A surface of aromatic side chains, exposed backbone and scattered lysines poses a mixed chemical problem, since a binder must cover the nonpolar groups while replacing the hydrogen bonds that the polar ones made with water. The pH 6 antigen of Yersinia pestis presented such a site to an antibody Fv. None of these antibodies was made or assayed, and their structures and binding effects alike are predictions.

The target sequence was: STVINSKDVSGEVTVKQGNTFHVDFAPNTGEIFAGKQPGDVTMFTLTMGDTAPHGGWRLIPTGDSKGGYMISADGDYVGLYSYMMSWVGIDNNWYINDDSPKDIKDHLYVKAGTVLKPTTYKFTGRVEEYVF

The starting Fv was: VH: QVELVQSGAEVKKPGESLKISCKGSGYTFISYELGWVRQAPGKGLEWMGIIHPGLSLIRYSPSFQGQVTISADKSISTAYLQWSSLKASDTAMYYCARVGNRPYGSAFDYWGQGTLVTVSS VL: DIALTQPASVSGSPGQSITISCTGTSSDKIRLLTVSWYQQHPGKAPKLMIYEVSKRPSGVSNRFSGSKSGNTASLTISGLQAEDEADYYCSSKDVSLTIVVFGGGTKLTVL

Folding the sequences together gives this model.
Amino acid sequence: STVINSKDVSGEVTVKQGNTFHVDFAPNTGEIFAGKQPGDVTMFTLTMGDTAPHGGWRLIPTGDSKGGYMISADGDYVGLYSYMMSWVGIDNNWYINDDSPKDIKDHLYVKAGTVLKPTTYKFTGRVEEYVF
Amino acid sequence: QVELVQSGAEVKKPGESLKISCKGSGYTFISYELGWVRQAPGKGLEWMGIIHPGLSLIRYSPSFQGQVTISADKSISTAYLQWSSLKASDTAMYYCARVGNRPYGSAFDYWGQGTLVTVSS
Amino acid sequence: DIALTQPASVSGSPGQSITISCTGTSSDKIRLLTVSWYQQHPGKAPKLMIYEVSKRPSGVSNRFSGSKSGNTASLTISGLQAEDEADYYCSSKDVSLTIVVFGGGTKLTVL
């Protein structure tokens, strides 16, 4: 072969000290408008991870959120779904068995067709990391 | 094609033991809860309890706690309902039913064909 | 004392709409947000028709709809057909979401 053109390339990556157990639970930063939702809409994001050995994670809704709901200031309940976790009816929690040191990035969302009012919706819960 | 196939009809006498089965196919057995539901002749549906085979979790109805044993063998995708000592009042149709894992979270989306248990002397 | 009360029977003519009610004994003891409805033909296993109040599983006719108001859930069947003749059960969980309750059942007759 004959080289016609060339360009040198380079780059850097910074390796940081790993984090052990960490959880971030936050409301969706996008605007959410009242009415019938045209598609699935993220209400909250959840990031959780641990570089130390583990077997899995669970998200346990607490208080008025028991059963996997967010509650409005007016007392209306709206059910939430997770992309990454599975629901366990017996224990009323979501879980995922994952031993990876990489973070799990999940969304709690409402399904298309859900009717939302122009009010505040609240979720409370507890994240647990477990071993087998 | 989710399918729940139950063991055949049983005719028993009071005091005898019994274990009936429910074999799941067409889905990941360990990822879904299974419930047991009783229907006495000419009567309505009664929830007996639920099992999560993958997590080995069991919950009984207060009316049936201590009266039956719910179990599963995940290696053969089979759940069981068991009596140590049958009574005539245990005569009923017994259904197993799968709890939906996503859109059906609290509802029984697929049902077995039922096992008729007759207890008479 | 957690119960779901249904009428013992309802009837209608082909083409009509009918509604079957399902009332909890107290709103502080039963959580109708989890209500589901089952159809049972004689000699057959129940079939899920409605879940989470108003959602329809794939393969269930849109003639079946669900709603709730206060402490009462309702199943509505529009365009009534002969094959709709069956027993219908509502089901829901208690407020702690640990106990499943079935209603007593409603026999639907198509005249």

Numbering runs sequentially along each chain, and residues without a chain label are the target's. At the start, heavy-chain E33 hydrogen-bonded to the backbone of G89 and I90, while heavy-chain I50, L57 and R59 surrounded I90. The light chain reached K66, Y69, Y77 and Y81. Each variant was built on and compared with the reference, the best design up to that point.

Light-chain S96H, in CDR-L3, ranked lower. The serine had only grazed K66, and the mutant could not be placed reliably, so the contacts left the loss unexplained.

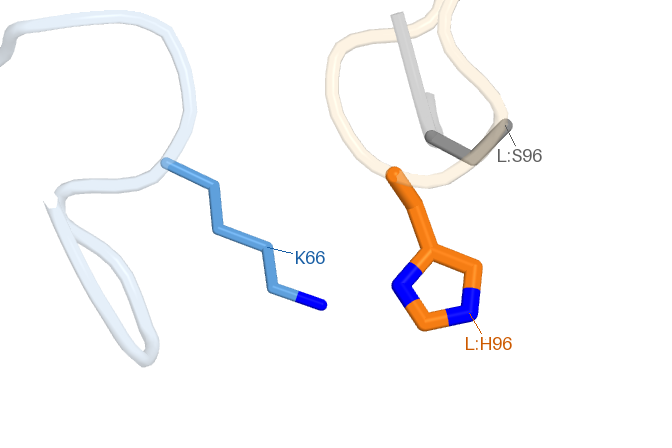
Light-chain S96H near K66, with the old side chain gray, the new one orange and the target blue. Dashes in these pictures mark polar contacts in a single prediction; the text counts only contacts that most of the models share.

Heavy-chain E33Y with light-chain K55L gave a large predicted loss. These mutations removed the CDR-H1 carboxylate that bonded to G89 and I90 and the CDR-L2 amine that bonded to Y81. No dependable complex emerged, and their effects could not be separated.

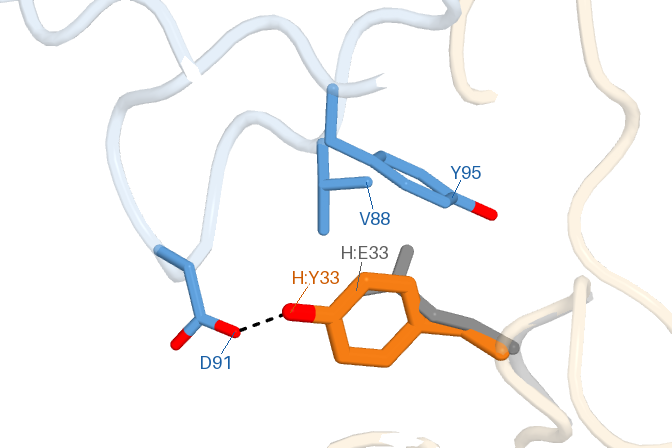
Heavy-chain E33Y beside V88, D91 and Y95.

The predicted effect of heavy-chain R102I with light-chain L97H was negative. The CDR-H3 arginine had skimmed Y81 and its neighbours, and the CDR-L3 leucine had rested against K66. A polar histidine may suit that lysine's aliphatic stem less well, although the new arrangement was uncertain.

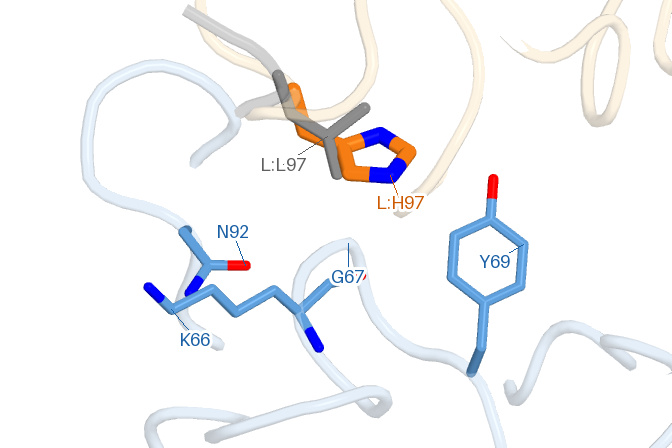
Light-chain L97H with K66, G67, Y69 and N92.

Heavy-chain E33F with light-chain R31E ranked far lower, and had no well-defined binding mode. Phenylalanine could not accept the glutamate's backbone hydrogen bonds, while CDR-L1 lost an arginine that had bonded to the K66 backbone and lain against Y69.

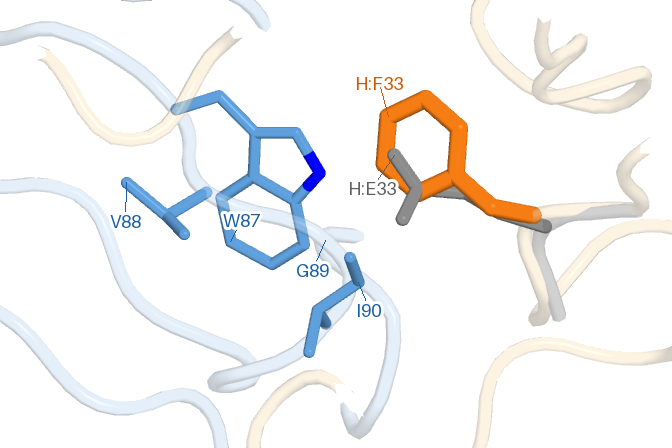
Heavy-chain E33F facing W87 through I90.

Heavy-chain E33D/N101K with light-chain R31P was much less likely to bind, by the model. No trustworthy structure resulted. Aspartate may have been too short to reach G89 and I90, but the variant also lost the CDR-L1 arginine's contacts and placed a charge where asparagine had brushed S86 and W87.

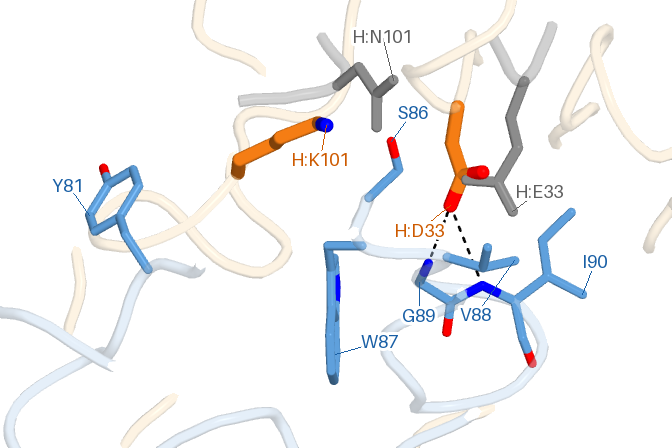
Heavy-chain E33D/N101K near Y81 and S86 through I90.

Heavy-chain I30T/Y104W left the ranking about the same and was not kept. Neither original residue had held a steady contact. The tryptophan, in CDR-H3, now lay against Y69, G79 and Y81, and its loop gained hydrogen bonds to W87. These gains may have been offset as heavy-chain R102 approached the like-charged K111 and heavy-chain R59 lost its packing against I90.

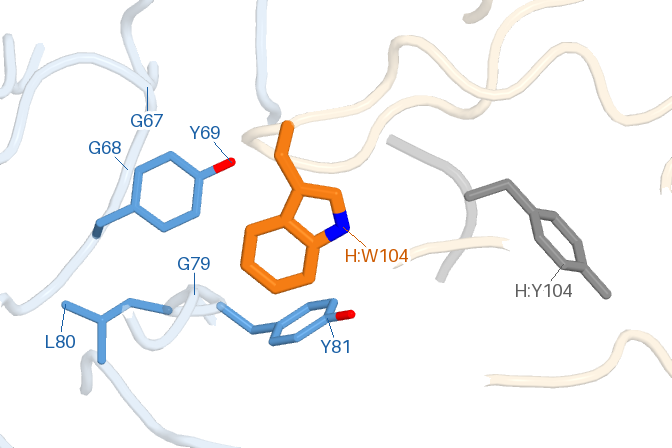
Heavy-chain Y104W among Y69, G79 and Y81.

Heavy-chain H52I/N101F was predicted to impair binding severely. The CDR-H2 histidine had lightly met V88 and I90, and the asparagine S86 and W87. Two nonpolar replacements may have fitted poorly along this stretch, but the modelled complex was too uncertain to tell.

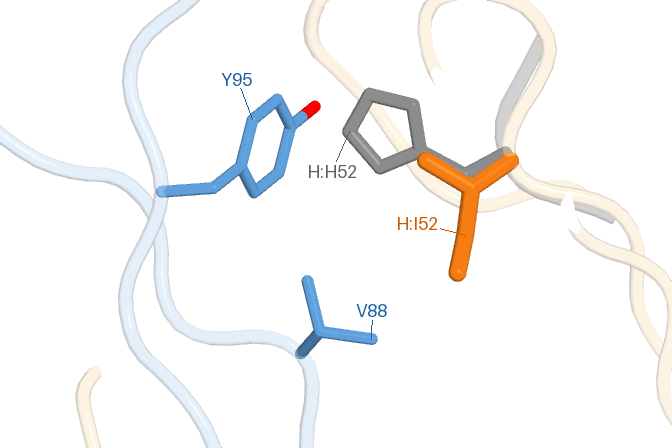
Heavy-chain H52I beside V88 and Y95.

Light-chain R31E/T34S was neutral in the model, and the reference stood. The glutamate gave up the arginine's contacts with K66 and Y69, the serine grazed N92, and the Fv shifted on the target. This tolerance suggested that the earlier loss involving light-chain R31E owed more to heavy-chain E33F.

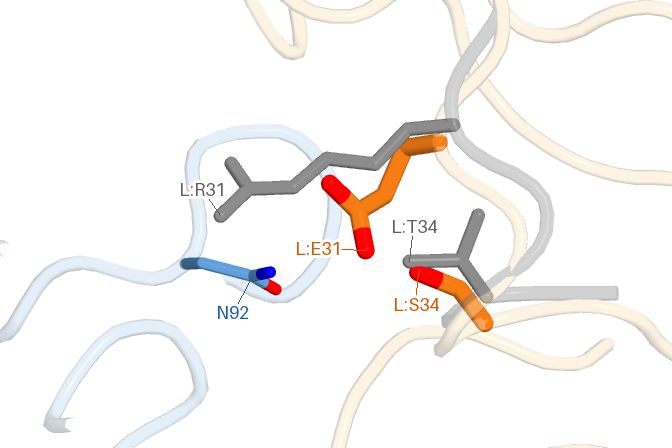
Light-chain R31E/T34S with N92.

Heavy-chain Y104P with light-chain I30G ranked slightly higher and became the reference. Unlike the tyrosine, the proline settled against Y69 and G79, while light-chain position 30 stayed out of contact. Heavy-chain N101 gained a backbone-to-backbone hydrogen bond with W87. Proline may have shaped CDR-H3 for this pairing, although neither mutation was tested alone.

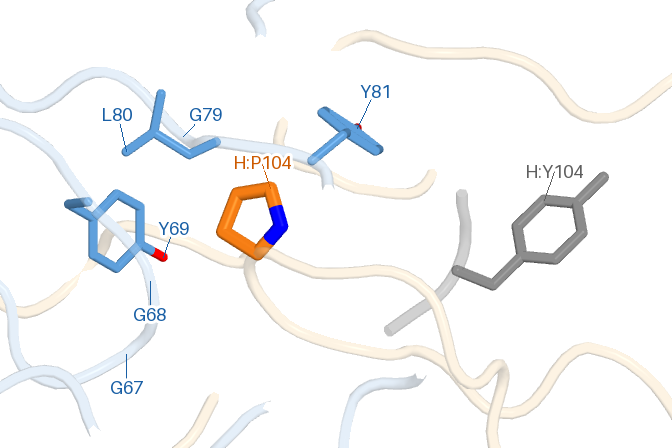
Heavy-chain Y104P among Y69, G79 and Y81.

Heavy-chain S31V made no appreciable predicted difference and was dropped. Serine and valine both sat at the fringe of the interface near Y95, where a more hydrophobic side chain apparently had little to bury.

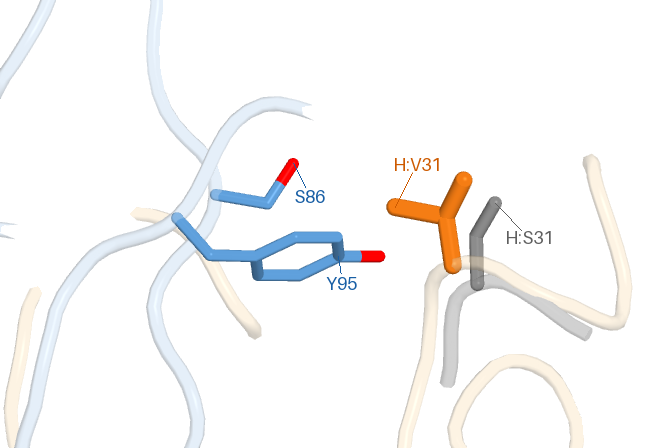
Heavy-chain S31V near S86 and Y95.

A predicted loss followed heavy-chain P103R with light-chain L33G. The arginine kept the proline's contacts with W87 and W94 and added hydrogen bonds to Y81 and M85. The glycine, however, surrendered the leucine's packing against Y69 and Y77, and heavy-chain E33 and H52 slipped off V88. The new polar contacts may not have repaid the lost packing.

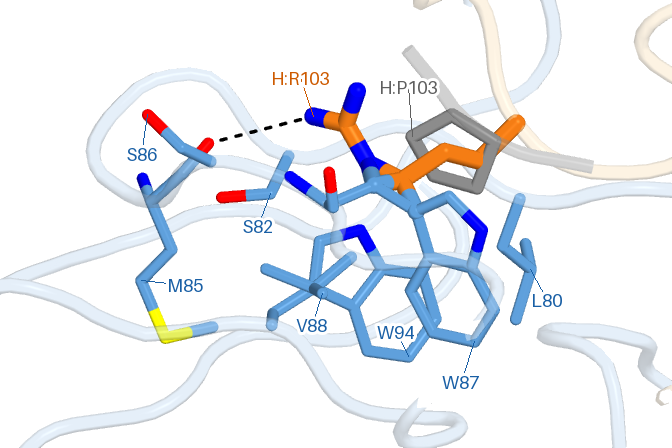
Heavy-chain P103R with M85, S86, W87 and W94.

Heavy-chain H52V/R59W with light-chain L33V had a strongly negative predicted effect, leaving no credible placement. All three original residues had been engaged, the histidine with V88, the arginine with I90, and the leucine with Y69 and Y77, so none could be singled out.

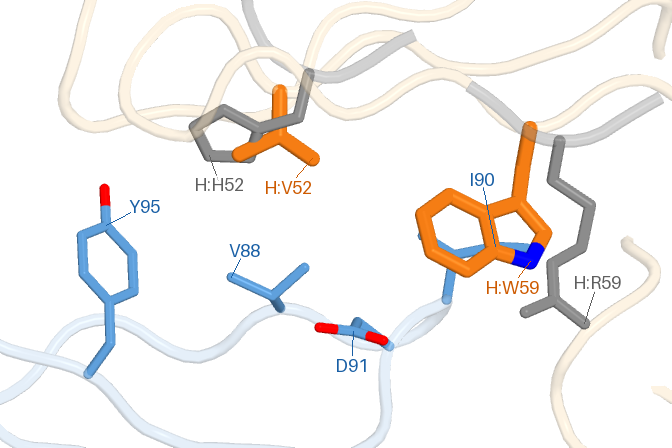
Heavy-chain H52V/R59W around V88, I90, D91 and Y95.

Light-chain K55E/V95Q was predicted to improve binding and was carried forward. The lysine's hydrogen bond to Y81 disappeared, but the glutamate lay near K111, where a negative charge was plausibly more welcome. Light-chain position 95 had no steady contact before or after. Elsewhere, heavy-chain H52 gained a hydrogen bond to Y95.

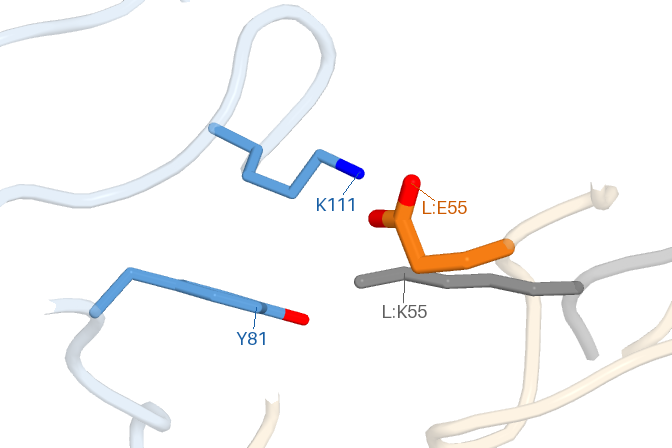
Light-chain K55E near Y81 and K111.

Heavy-chain I30T with light-chain T98N ranked below this reference. Where the CDR-L3 threonine had just reached N92, asparagine bonded to the backbone of G89 and I90. In exchange, heavy-chain R59 lost its bond to I90, heavy-chain H52 its bond to Y95, and heavy-chain position 30 its faint contact with Y95.

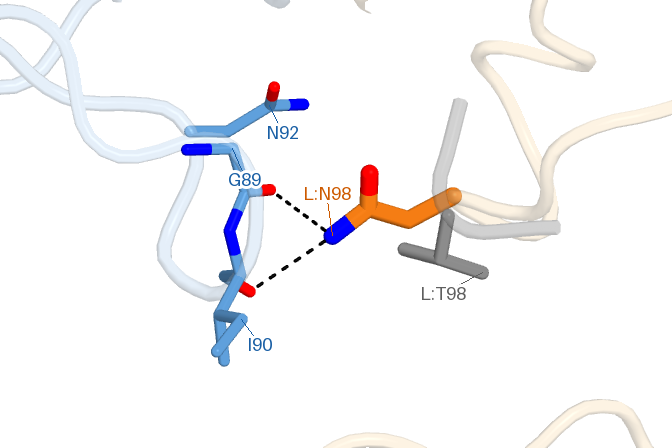
Light-chain T98N facing G89, I90 and N92.

Light-chain T34S/T98N ranked level with the reference and was not adopted. The serine, like the threonine, only brushed Y69. The asparagine again bonded to the I90 backbone as heavy-chain R59 let go, which suggested that one donor had simply replaced another.

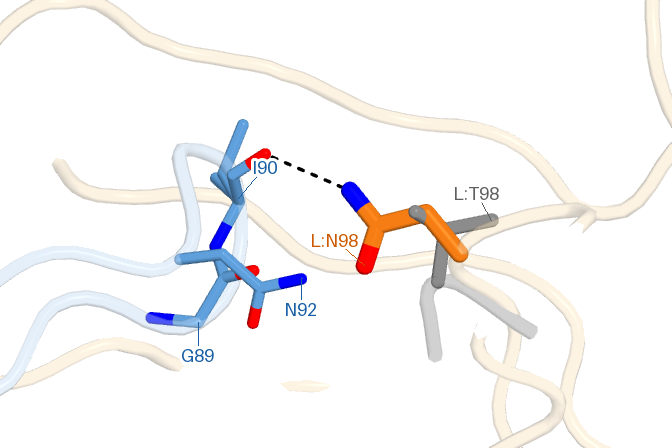
Light-chain T98N beside G89, I90 and N92.

Heavy-chain G100L with light-chain T34S/T98N produced a predicted gain and became the reference. The leucine, the only difference from the preceding variant, made no steady target contact. It probably acted by bracing CDR-H3, since heavy-chain R102 now lay against Y81 and heavy-chain P103 against W87 and W94. The light-chain asparagine bonded to G89, I90 and N92.

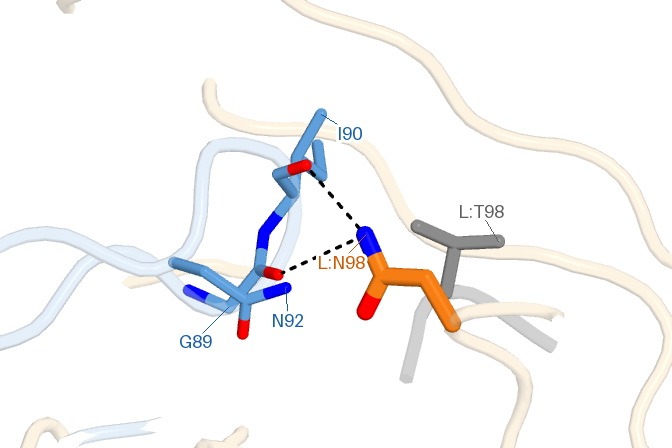
Light-chain T98N with G89, I90 and N92.

Heavy-chain N101P was more likely to bind, by the model, and was retained. Proline abandoned the asparagine's contacts with S86 yet preserved the backbone pairing with W87, which its carbonyl could still supply. Its ring presumably lowered the cost of ordering the loop.

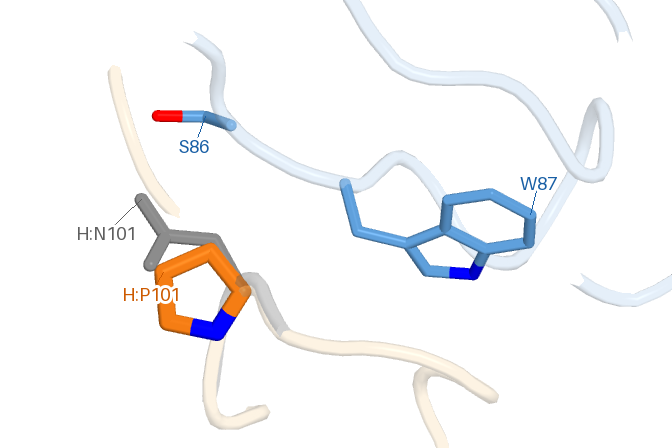
Heavy-chain N101P alongside S86 and W87.

The reversion light-chain Q95V had essentially no predicted effect, so glutamine stayed. Valine lost the hydrogen bond to N92 but kept contact with G67 and added K66. This hinted that light-chain K55E had driven the earlier paired gain, although the background had since changed.

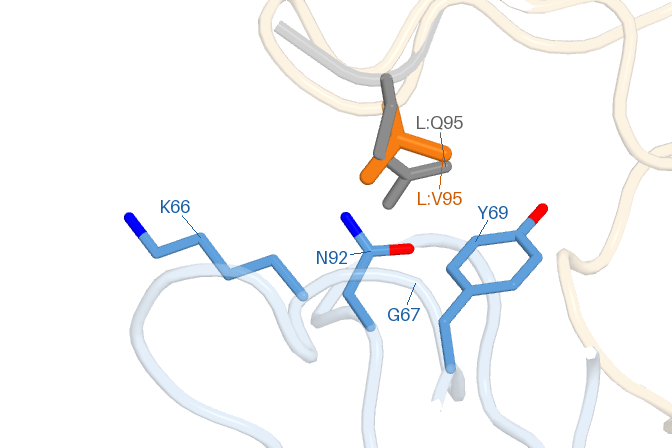
Light-chain Q95V among K66, G67, Y69 and N92.

Heavy-chain P104K ranked far lower. The lysine reached Y69, G79 and Y81 and formed hydrogen bonds with G67 and Y81, but the backbone bonds from heavy-chain positions 101 and 104 to W87 were lost, and heavy-chain R102 drew close to K111. Loop geometry appeared to matter more than the added contacts, and the extra positive charge may also have hurt.

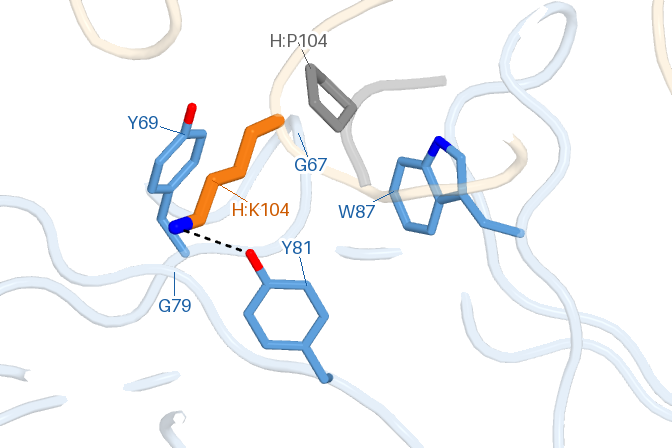
Heavy-chain P104K with G67, Y69, G79, Y81 and W87.

The best design therefore carried heavy-chain G100L/N101P/Y104P and light-chain I30G/T34S/K55E/V95Q/T98N. It ranked far higher than the starting Fv, with a confidently predicted interface.

Its sequence was: VH: QVELVQSGAEVKKPGESLKISCKGSGYTFISYELGWVRQAPGKGLEWMGIIHPGLSLIRYSPSFQGQVTISADKSISTAYLQWSSLKASDTAMYYCARVLPRPPGSAFDYWGQGTLVTVSS VL: DIALTQPASVSGSPGQSITISCTGTSSDKGRLLSVSWYQQHPGKAPKLMIYEVSERPSGVSNRFSGSKSGNTASLTISGLQAEDEADYYCSSKDQSLNIVVFGGGTKLTVL

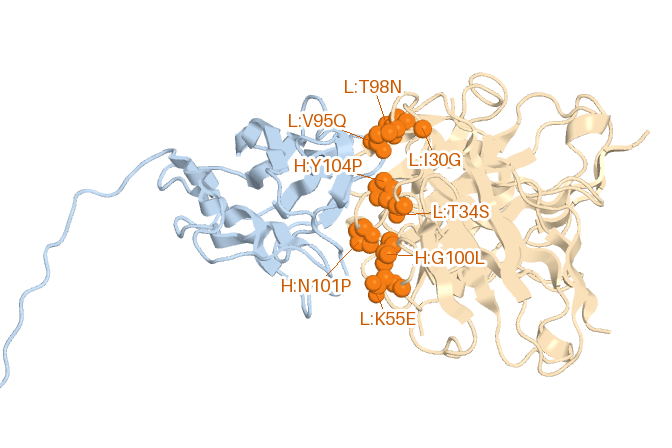
The final complex, with the target pale blue, the binder pale orange and the mutated side chains as orange spheres.

Overall, the predictions favored a binder that satisfied the target backbone from W87 to I90 and covered the hydrophobic side chains around it. Heavy-chain E33 and light-chain K93 and N98 supplied polar partners for G89 and I90, while heavy-chain I50, H52, L55, L57 and R59 enclosed V88, I90 and Y95. In CDR-H3, the model preferred prolines at heavy-chain positions 101, 103 and 104, preceded by leucine at 100, giving a loop that paired with W87 and packed against Y81 and W94. On the light chain, it favored leucine at 33 against Y69 and Y77, and glutamates at 52 and 55, which both formed salt bridges with K111 in the final complex.

The predictions disfavored variants that replaced heavy-chain E33 or H52 or shortened light-chain L33, although these mutations always came with others. They also argued against adding positive charge to CDR-H3, and against gaining side-chain contacts at the expense of the backbone pairing with W87.